# Side-chain recognition between a helical minibinder and a DUF177 protein

The target is a DUF177 domain-containing protein from Acidobacteriota. The site considered here spans helices, strands and loops, and mixes nonpolar side chains with many acidic ones.

Target sequence: MFLSVKEMELRKIRFDETLAPGQIDFSGEDLEQGSPLHATGTAELMPETDTEVRVRGSYTVEMVAQCDRCLARARFPLSASFDLFYQSVADLAAEDEVEIDPGEAEIGFYVGGGLELEDILREQVLLALPMQRVCSETCKGFCPVCGKNRNETACDCKTEGTDDRWGALRNLEI

The binder has 71 residues, arranged as two helices joined by a loop.

Starting sequence: QSLEEIIENYRKSVHLALELLMSVYKIQRESGDPSEEFQEIMQSLKEQVIELLKLIRFSFRKAAKEWKRNQ

The two are predicted to dock like this:
């Protein structure tokens, strides 16, 4: 969906979009979009500049990747709100500002007549991904001896400590 | 140096920063290391990539303003 600045000059754009898997390119990210992405919000020109765009709203999506603990295919629900500011490159080149506020370092840029909603949503999803991708906070993981997924099958393997604790330095007696 | 080149360098830099973020996720996933120390290091790397995105945007601002001054 193209968020046209010319349209925003007349009215704020309201979006209520459903983006099927494949509409946003996650290919090379070791990720799949496992559900439709639902995005709602507005895009509008800021009243004092006529060229600064504010895009705000929320999204929901289920992503799919391998669980970091049990290695099974897992679904990771993501839901977030966003409130983003974009500046026209043409206006930036005309501005005389020499100093950038830390908050201004998060302002994006657009070239030409507007913004692609899909590109905004791709960035927001990638930035929101958890470092650990787990199927559940209570995921038991895989057995390092037999490789079984402990969430599905109990195993009686004895985990000798592989004792990678580098001697006594790592173990704090608490 | 043209404005079009400055814009293209910005777009490429953002793309590379997102690829770097995906590489951080991949390294953590492939290591299998459950230690808190490793997880904290990986979280710190993610945060550094986020700061890199801010620096890319700041650098683009400076480059665009400098281009304008030279016109």
């Amino acid at each position: 969906m193209f968020l046209s600045v010319k349209e925003m000059e007349l009215r704020k754009i309201r979006f209520d979009e459903t983006l099927a898997p494949g509409q946003i390119d996650f290919s090379g990210e070791d990720l799949e979009q496992g559900s439709p992405l639902h995005a709602t919000g507005t895009a509008e020109l800021m009243p004092e500049t006529d060229t600064e765009v504010r895009v705000r709203g929320s999204y929901t999506v289920e992503m799919v990747a391998q669980c970091d603990r049990c290695l099974a295919r897992a679904r990771f629900p993501l839901s977030a709100s966003f409130d983003l500011f974009y500046q026209s490159v043409a206006d930036l080149a005309a501005e005389d500002e020499v100093e950038i506020d830390p908050g201004e370092a998060e302002i994006g840029f657009y070239v030409g007549g507007g913004l692609e909603l899909e590109d905004i949503l791709r960035e927001q999803v990638l930035l929101a991904l958890p470092m650990q991708r787990v199927c559940s906070e209570t995921c038991k993981g895989f057995c390092p001896v037999c490789g079984k997924n402990r969430n599905e099958t109990a195993c009686d393997c004895k985990t000798e400590g592989t004792d990678d604790r580098w001697g006594a330095l790592r173990n704090l007696e608490i | 140096q043209s404005l079009e080149e400055i814009i293209e360098n910005y777009r490429k830099s953002v793309h590379l920063a997102l690829e770097l973020l995906m590489s951080v996720y991949k390294i953590q996933r492939e290591s299998g290391d459950p230690s808190e120390e490793f997880q904290e290091i990986m979280q710190s790397l993610k945060e550094q990539v986020i700061e890199l995105l801010k620096l890319i945007r700041f650098s683009f601002r400076k480059a665009a303003k400098e281009w304008k001054r030279n016109q």

Every structure and every shift in binding described here comes from calculation, not from experiment. Each round tests substitutions on the current lead, initially the starting design.

## 1. R57Y

With R57Y in the binder's second helix, predicted affinity decreases. Neither version is placed reliably on the target, so contacts cannot explain the decline. Arg57 stays.

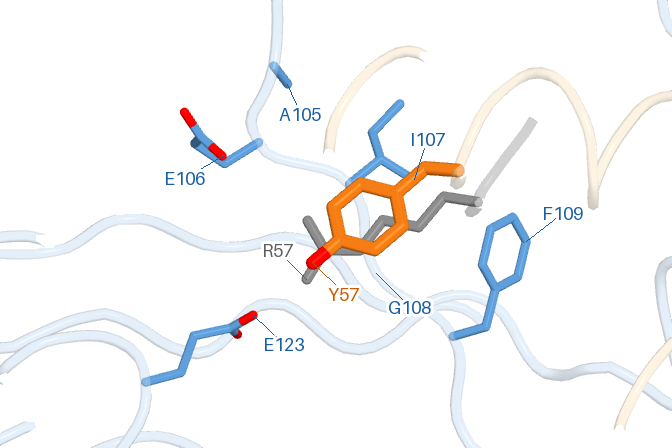
R57Y is shown with the old side chain in gray, the new one in orange, and target residues including Glu106, Phe109 and Glu123 in blue. Each close-up shows one of several predicted models, with close polar atoms joined by dashes; the text follows the consensus of the predictions, so the two can differ.

## 2. F58Y

F58Y, one position along, leaves predicted affinity about the same. It adds a hydroxyl to the ring, but the binding geometry remains uncertain, and the starting design is still the current lead.

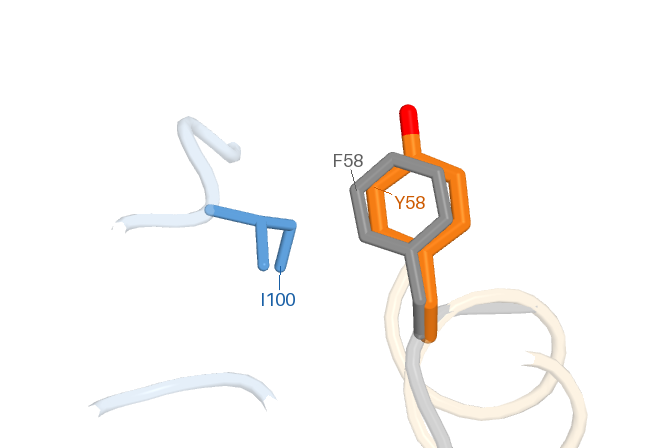
F58Y appears beside target Ile100.

## 3. M22H and Q28N

The first-helix pair M22H and Q28N outperforms the current lead in silico. A well-defined complex now emerges. Binder His22 lies against target Glu29 and Asp30, hydrogen bonding to the Glu29 side chain and the backbone of Gly28 and Glu29. Binder Asn28 rests on target Met131 and hydrogen bonds to its backbone.

Such directional bonds may fix the helix in register, although neither substitution can be credited alone. Both are carried forward.

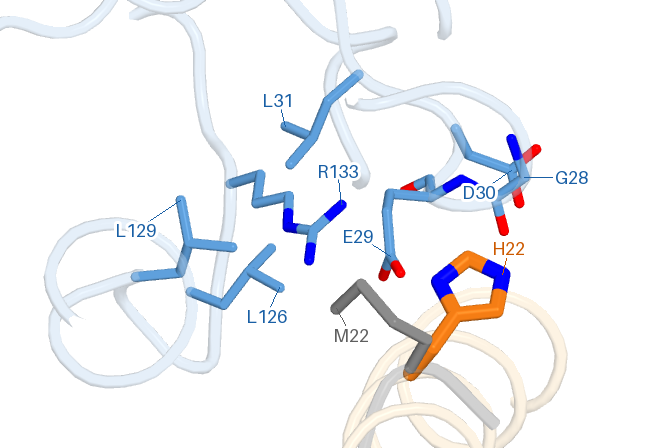
M22H is shown with target residues including Gly28, Glu29 and Asp30.

## 4. L3M and D33A

Combining L3M with D33A makes little difference to the calculation. In the first helix, binder Leu3 sits against target Val89, which methionine only grazes. Binder loop position 33 has no lasting partner as either aspartate or alanine. Neither substitution is kept.

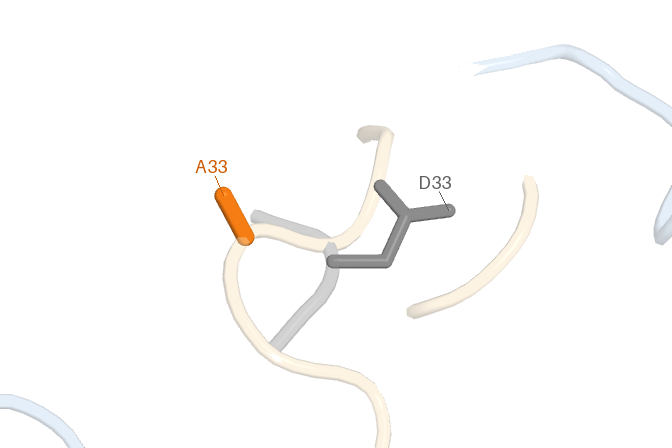
D33A is shown with the old binder superimposed on the new pose and no target residue near enough to draw.

## 5. K46A

Predicted affinity decreases sharply with K46A in the second helix. Binder Lys46 hydrogen bonds to the backbone of target Leu129 and lies along Met131. Alanine has neither the reach nor the amino group, which plausibly explains why the complex loses definition. Lys46 is retained.

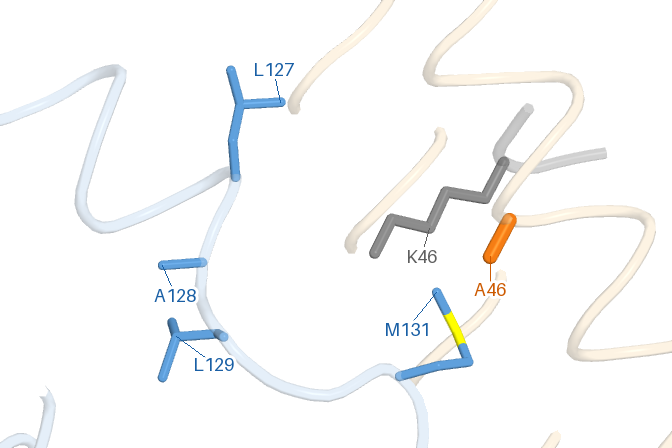
K46A is drawn with target Leu127, Ala128, Leu129 and Met131.

## 6. V14L and N28Y

V14L and N28Y, both in the first helix, are together disfavored by the calculation. Binder Val14 only brushes target Glu123, whereas binder Asn28 bonds to the backbone of target Met131. The variant has no dependable placement. A bulky tyrosine may disrupt that bond, but the leucine could also contribute. Both are dropped.

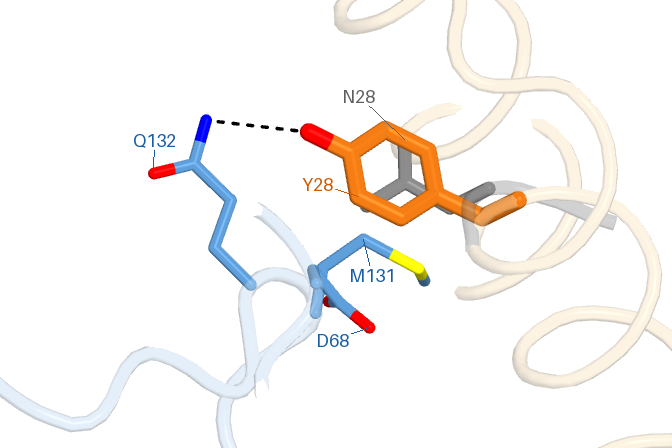
N28Y appears with target Asp68, Met131 and Gln132.

## 7. K65R

K65R, late in the second helix, roughly matches the current lead in silico. Both long, basic side chains lie against target Leu92. Binder Phe58 loses contact with target Pro102 at no evident cost. Lys65 stays.

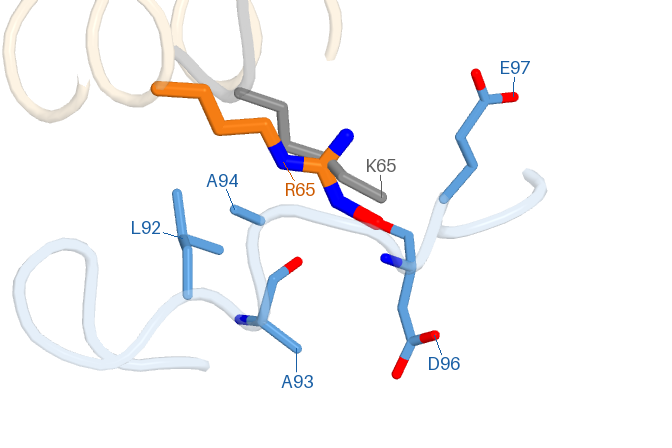
K65R is shown with target residues including Leu92, Asp96 and Glu97.

## 8. K46G and E51D

The second-helix pair K46G and E51D underperforms by a wide margin in silico. Glycine removes the side chain that reaches target Leu129 and Met131, and the binding mode becomes uncertain. Binder Glu51 has no persistent target contact. Round 5 suggests that losing Lys46 could suffice, though both replacements also tend to weaken helices. Neither is adopted.

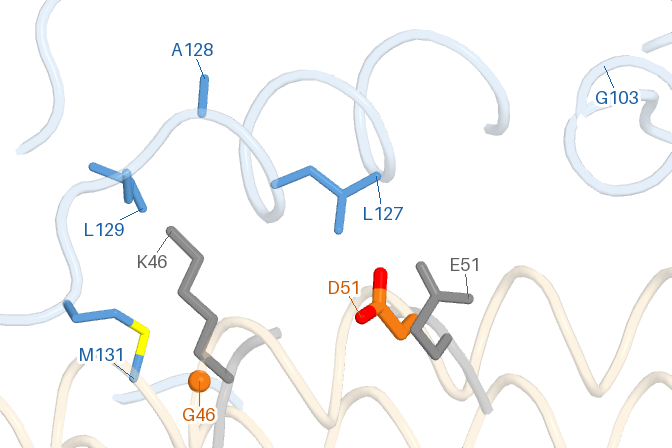
K46G and E51D are drawn with target residues including Gly103, Leu129 and Met131.

## 9. L21F and F58R

With L21F and F58R, predicted affinity is essentially unchanged. In the binder's first helix, Phe21 covers target Leu127 as leucine does. Binder Phe58 rests against target Ile100 and Pro102, while its arginine replacement only skims Pro102 and Ala105. Both positions may be tolerant, or the effects may cancel. The current lead stands.

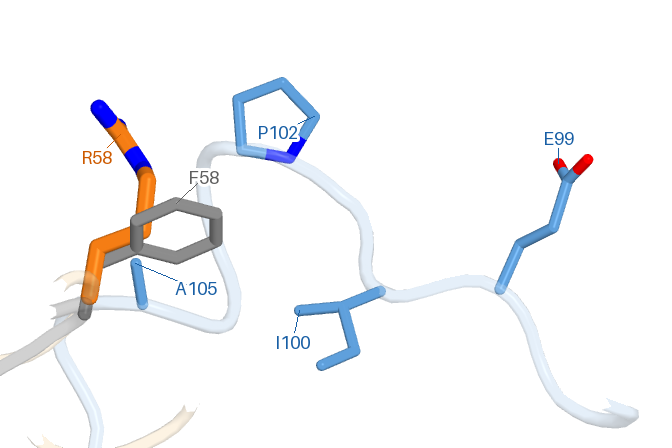
F58R appears with target Glu99, Ile100, Pro102 and Ala105.

## 10. Y25F

The calculation is indifferent to Y25F in the first helix. The ring keeps its contact with target Met131 and exchanges Arg133 for Leu129, suggesting that the hydroxyl is dispensable. Elsewhere, binder Arg29 stops resting on target Asp68 and approaches the like-charged Arg133, while binder Phe58 leaves target Ile100. Tyr25 is retained.

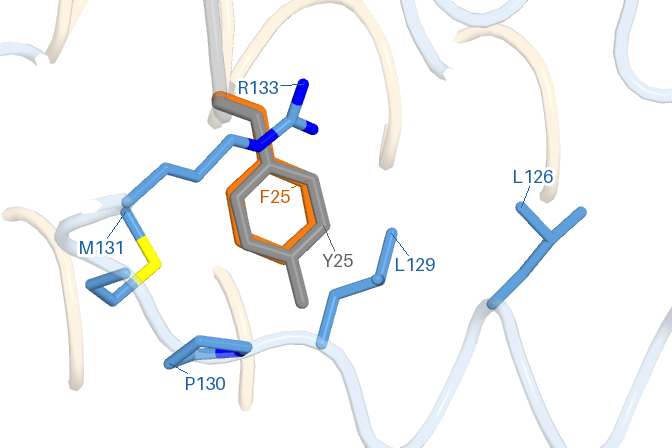
Y25F is shown with target residues including Leu129, Met131 and Arg133.

## 11. N28I

N28I is strongly disfavored by the calculation. Isoleucine's side chain cannot reproduce the hydrogen bond from binder Asn28 to the backbone of target Met131, and no clear binding mode remains. Alongside the glutamine and tyrosine variants, this single substitution suggests that a short polar group fits best. Asn28 stays.

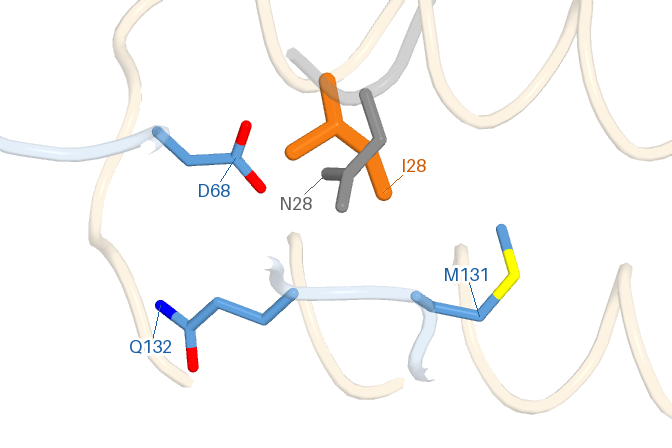
N28I is drawn with target Asp68, Met131 and Gln132.

## 12. K46V

K46V brings a large decrease in predicted affinity. Valine offers nonpolar surface but no side-chain donor for the backbone of target Leu129, and the binder's placement becomes unreliable. Alanine, glycine and valine all lack lysine's length and amino group, so either feature could matter. Lys46 remains.

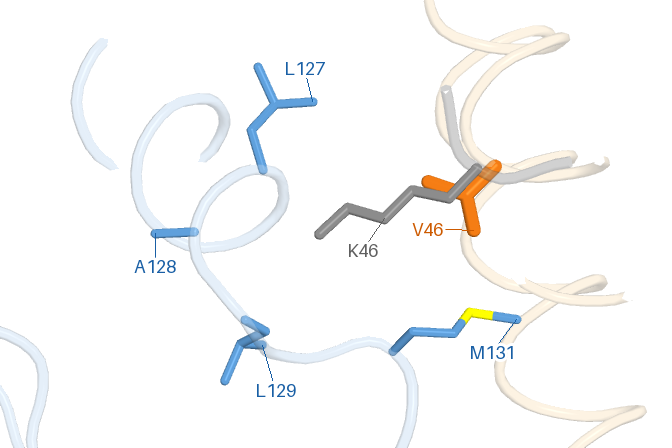
K46V appears with target Leu127, Ala128, Leu129 and Met131.

## 13. R29M and F60W

A variant carrying R29M and F60W greatly underperforms in silico. In the first helix, binder Arg29 hydrogen bonds to target Gln66 and forms a salt bridge with Asp68. In the second, binder Phe60 fits against target Val89 and Phe109. Lost charge pairing, an oversized ring, or both could explain the poorly defined complex. The pair is discarded.

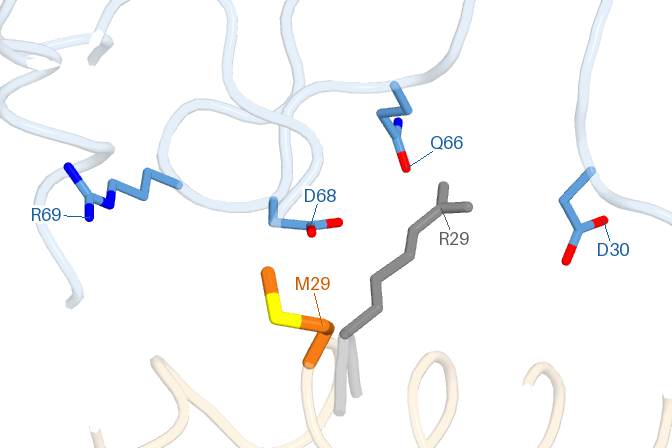
R29M is shown with the variant superimposed on the earlier design's pose, near target Asp30, Gln66, Asp68 and Arg69.

## 14. I7K

Predicted affinity decreases with I7K, early in the first helix. Binder Ile7 makes a nonpolar contact with target Val111, where a charged group is probably less welcome. The variant cannot be positioned with confidence, and Ile7 is kept.

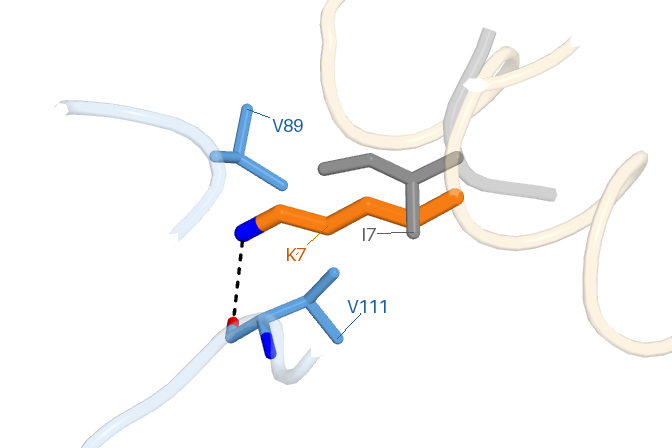
I7K is drawn with target Val89 and Val111.

## 15. R29N

The calculation disfavors R29N. Asparagine can hydrogen bond, but lacks the length and charge with which binder Arg29 engages target Gln66 and Asp68, and the binding geometry becomes unclear. Methionine in round 13 is also neutral, consistent with a role for positive charge. Arg29 stays.

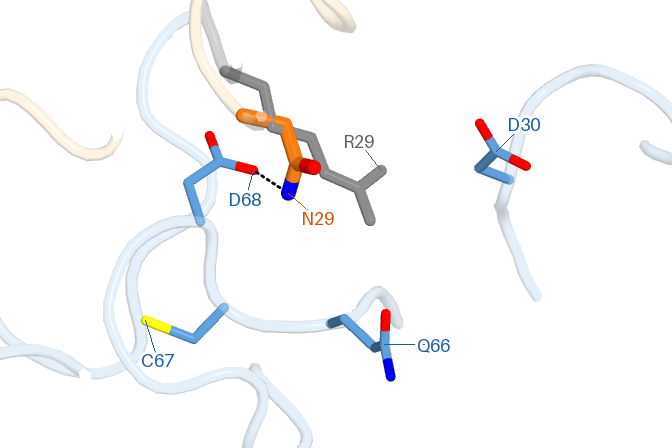
R29N appears with target Asp30, Gln66, Cys67 and Asp68.

## 16. K68F

Predicted affinity increases greatly with K68F, near the end of the second helix. Binder Lys68 hydrogen bonds to the backbone of target Ala90 and touches Ala93. Phenylalanine gives up that bond and spreads across target Val89, Leu92 and Ala93, probably burying this nonpolar patch more effectively.

Nearby, binder Lys65 gains a salt bridge with target Glu95, which may also help, while binder Phe58 loses target Pro102. K68F joins the current lead.

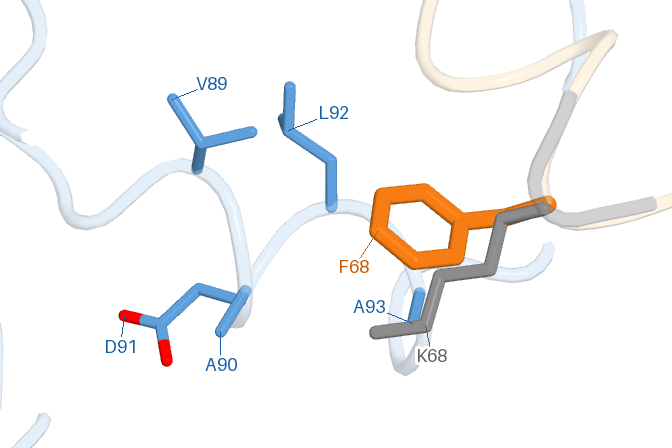
K68F is shown with target residues including Val89, Ala90, Leu92 and Ala93.

## 17. F58L and E66K

Together, F58L and E66K in the second helix are favored by the calculation. Binder Phe58 contacts target Ile100, whereas leucine settles against Glu104 and Ala105. Binder Glu66 has no steady partner, and its lysine replacement just reaches target Glu97. Binder Lys54 also gains contact with target Ala105, while binder Arg57 loses its salt bridge to target Glu123.

The gain may reflect a better local fit, a charge reversal beside an acidic loop, or both. The two substitutions are carried forward.

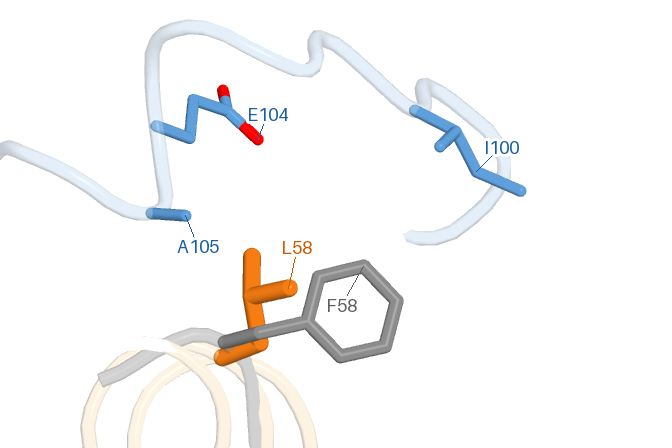
F58L is drawn with target Ile100, Glu104 and Ala105.

## The resulting design

The best design overall comes from round 17 and carries M22H, Q28N, F58L, E66K and K68F. It far outperforms the starting design in silico, with a confidently modelled interface.

Final sequence: QSLEEIIENYRKSVHLALELLHSVYKINRESGDPSEEFQEIMQSLKEQVIELLKLIRLSFRKAAKKWFRNQ

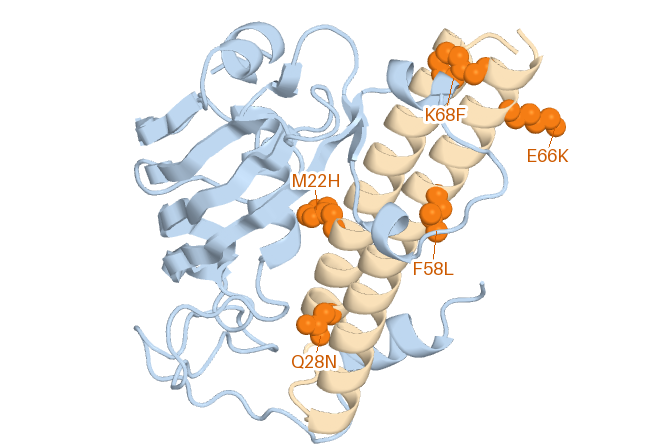
The whole final complex is shown with the target in pale blue, the binder in pale orange, and side chains that differ from the start as orange spheres.

## What this target asks of a binder

At one end of the interface, the predictions favor polar side chains that reach the target backbone. A short amide at binder position 28 bonds to target Met131, and a long donor, binder Lys46, bonds to target Leu127 and Leu129. Binder position 29 appears to need a long, basic residue facing target Gln66 and Asp68. Binder His22 adds bonds to target Glu29 and Asp30, though it is never tested alone.

At the other end, they favor nonpolar coverage: an aromatic ring at binder position 68 over target Val89, Leu92 and Ala93, supported by binder Ile7 on target Val111 and probably by binder Phe60 on target Val89 and Phe109. Alongside, binder Lys54, Arg61, Lys65 and Arg69 form modelled salt bridges with the target's acidic stretch from Glu95 to Glu106.

The calculations tolerate the variants tried at binder positions 3, 21, 25, 33, 58 and 65. They argue against small or nonpolar residues at 46, bulky hydrophobic ones at 28, neutral ones at 29, lysine at 7 and tyrosine at 57.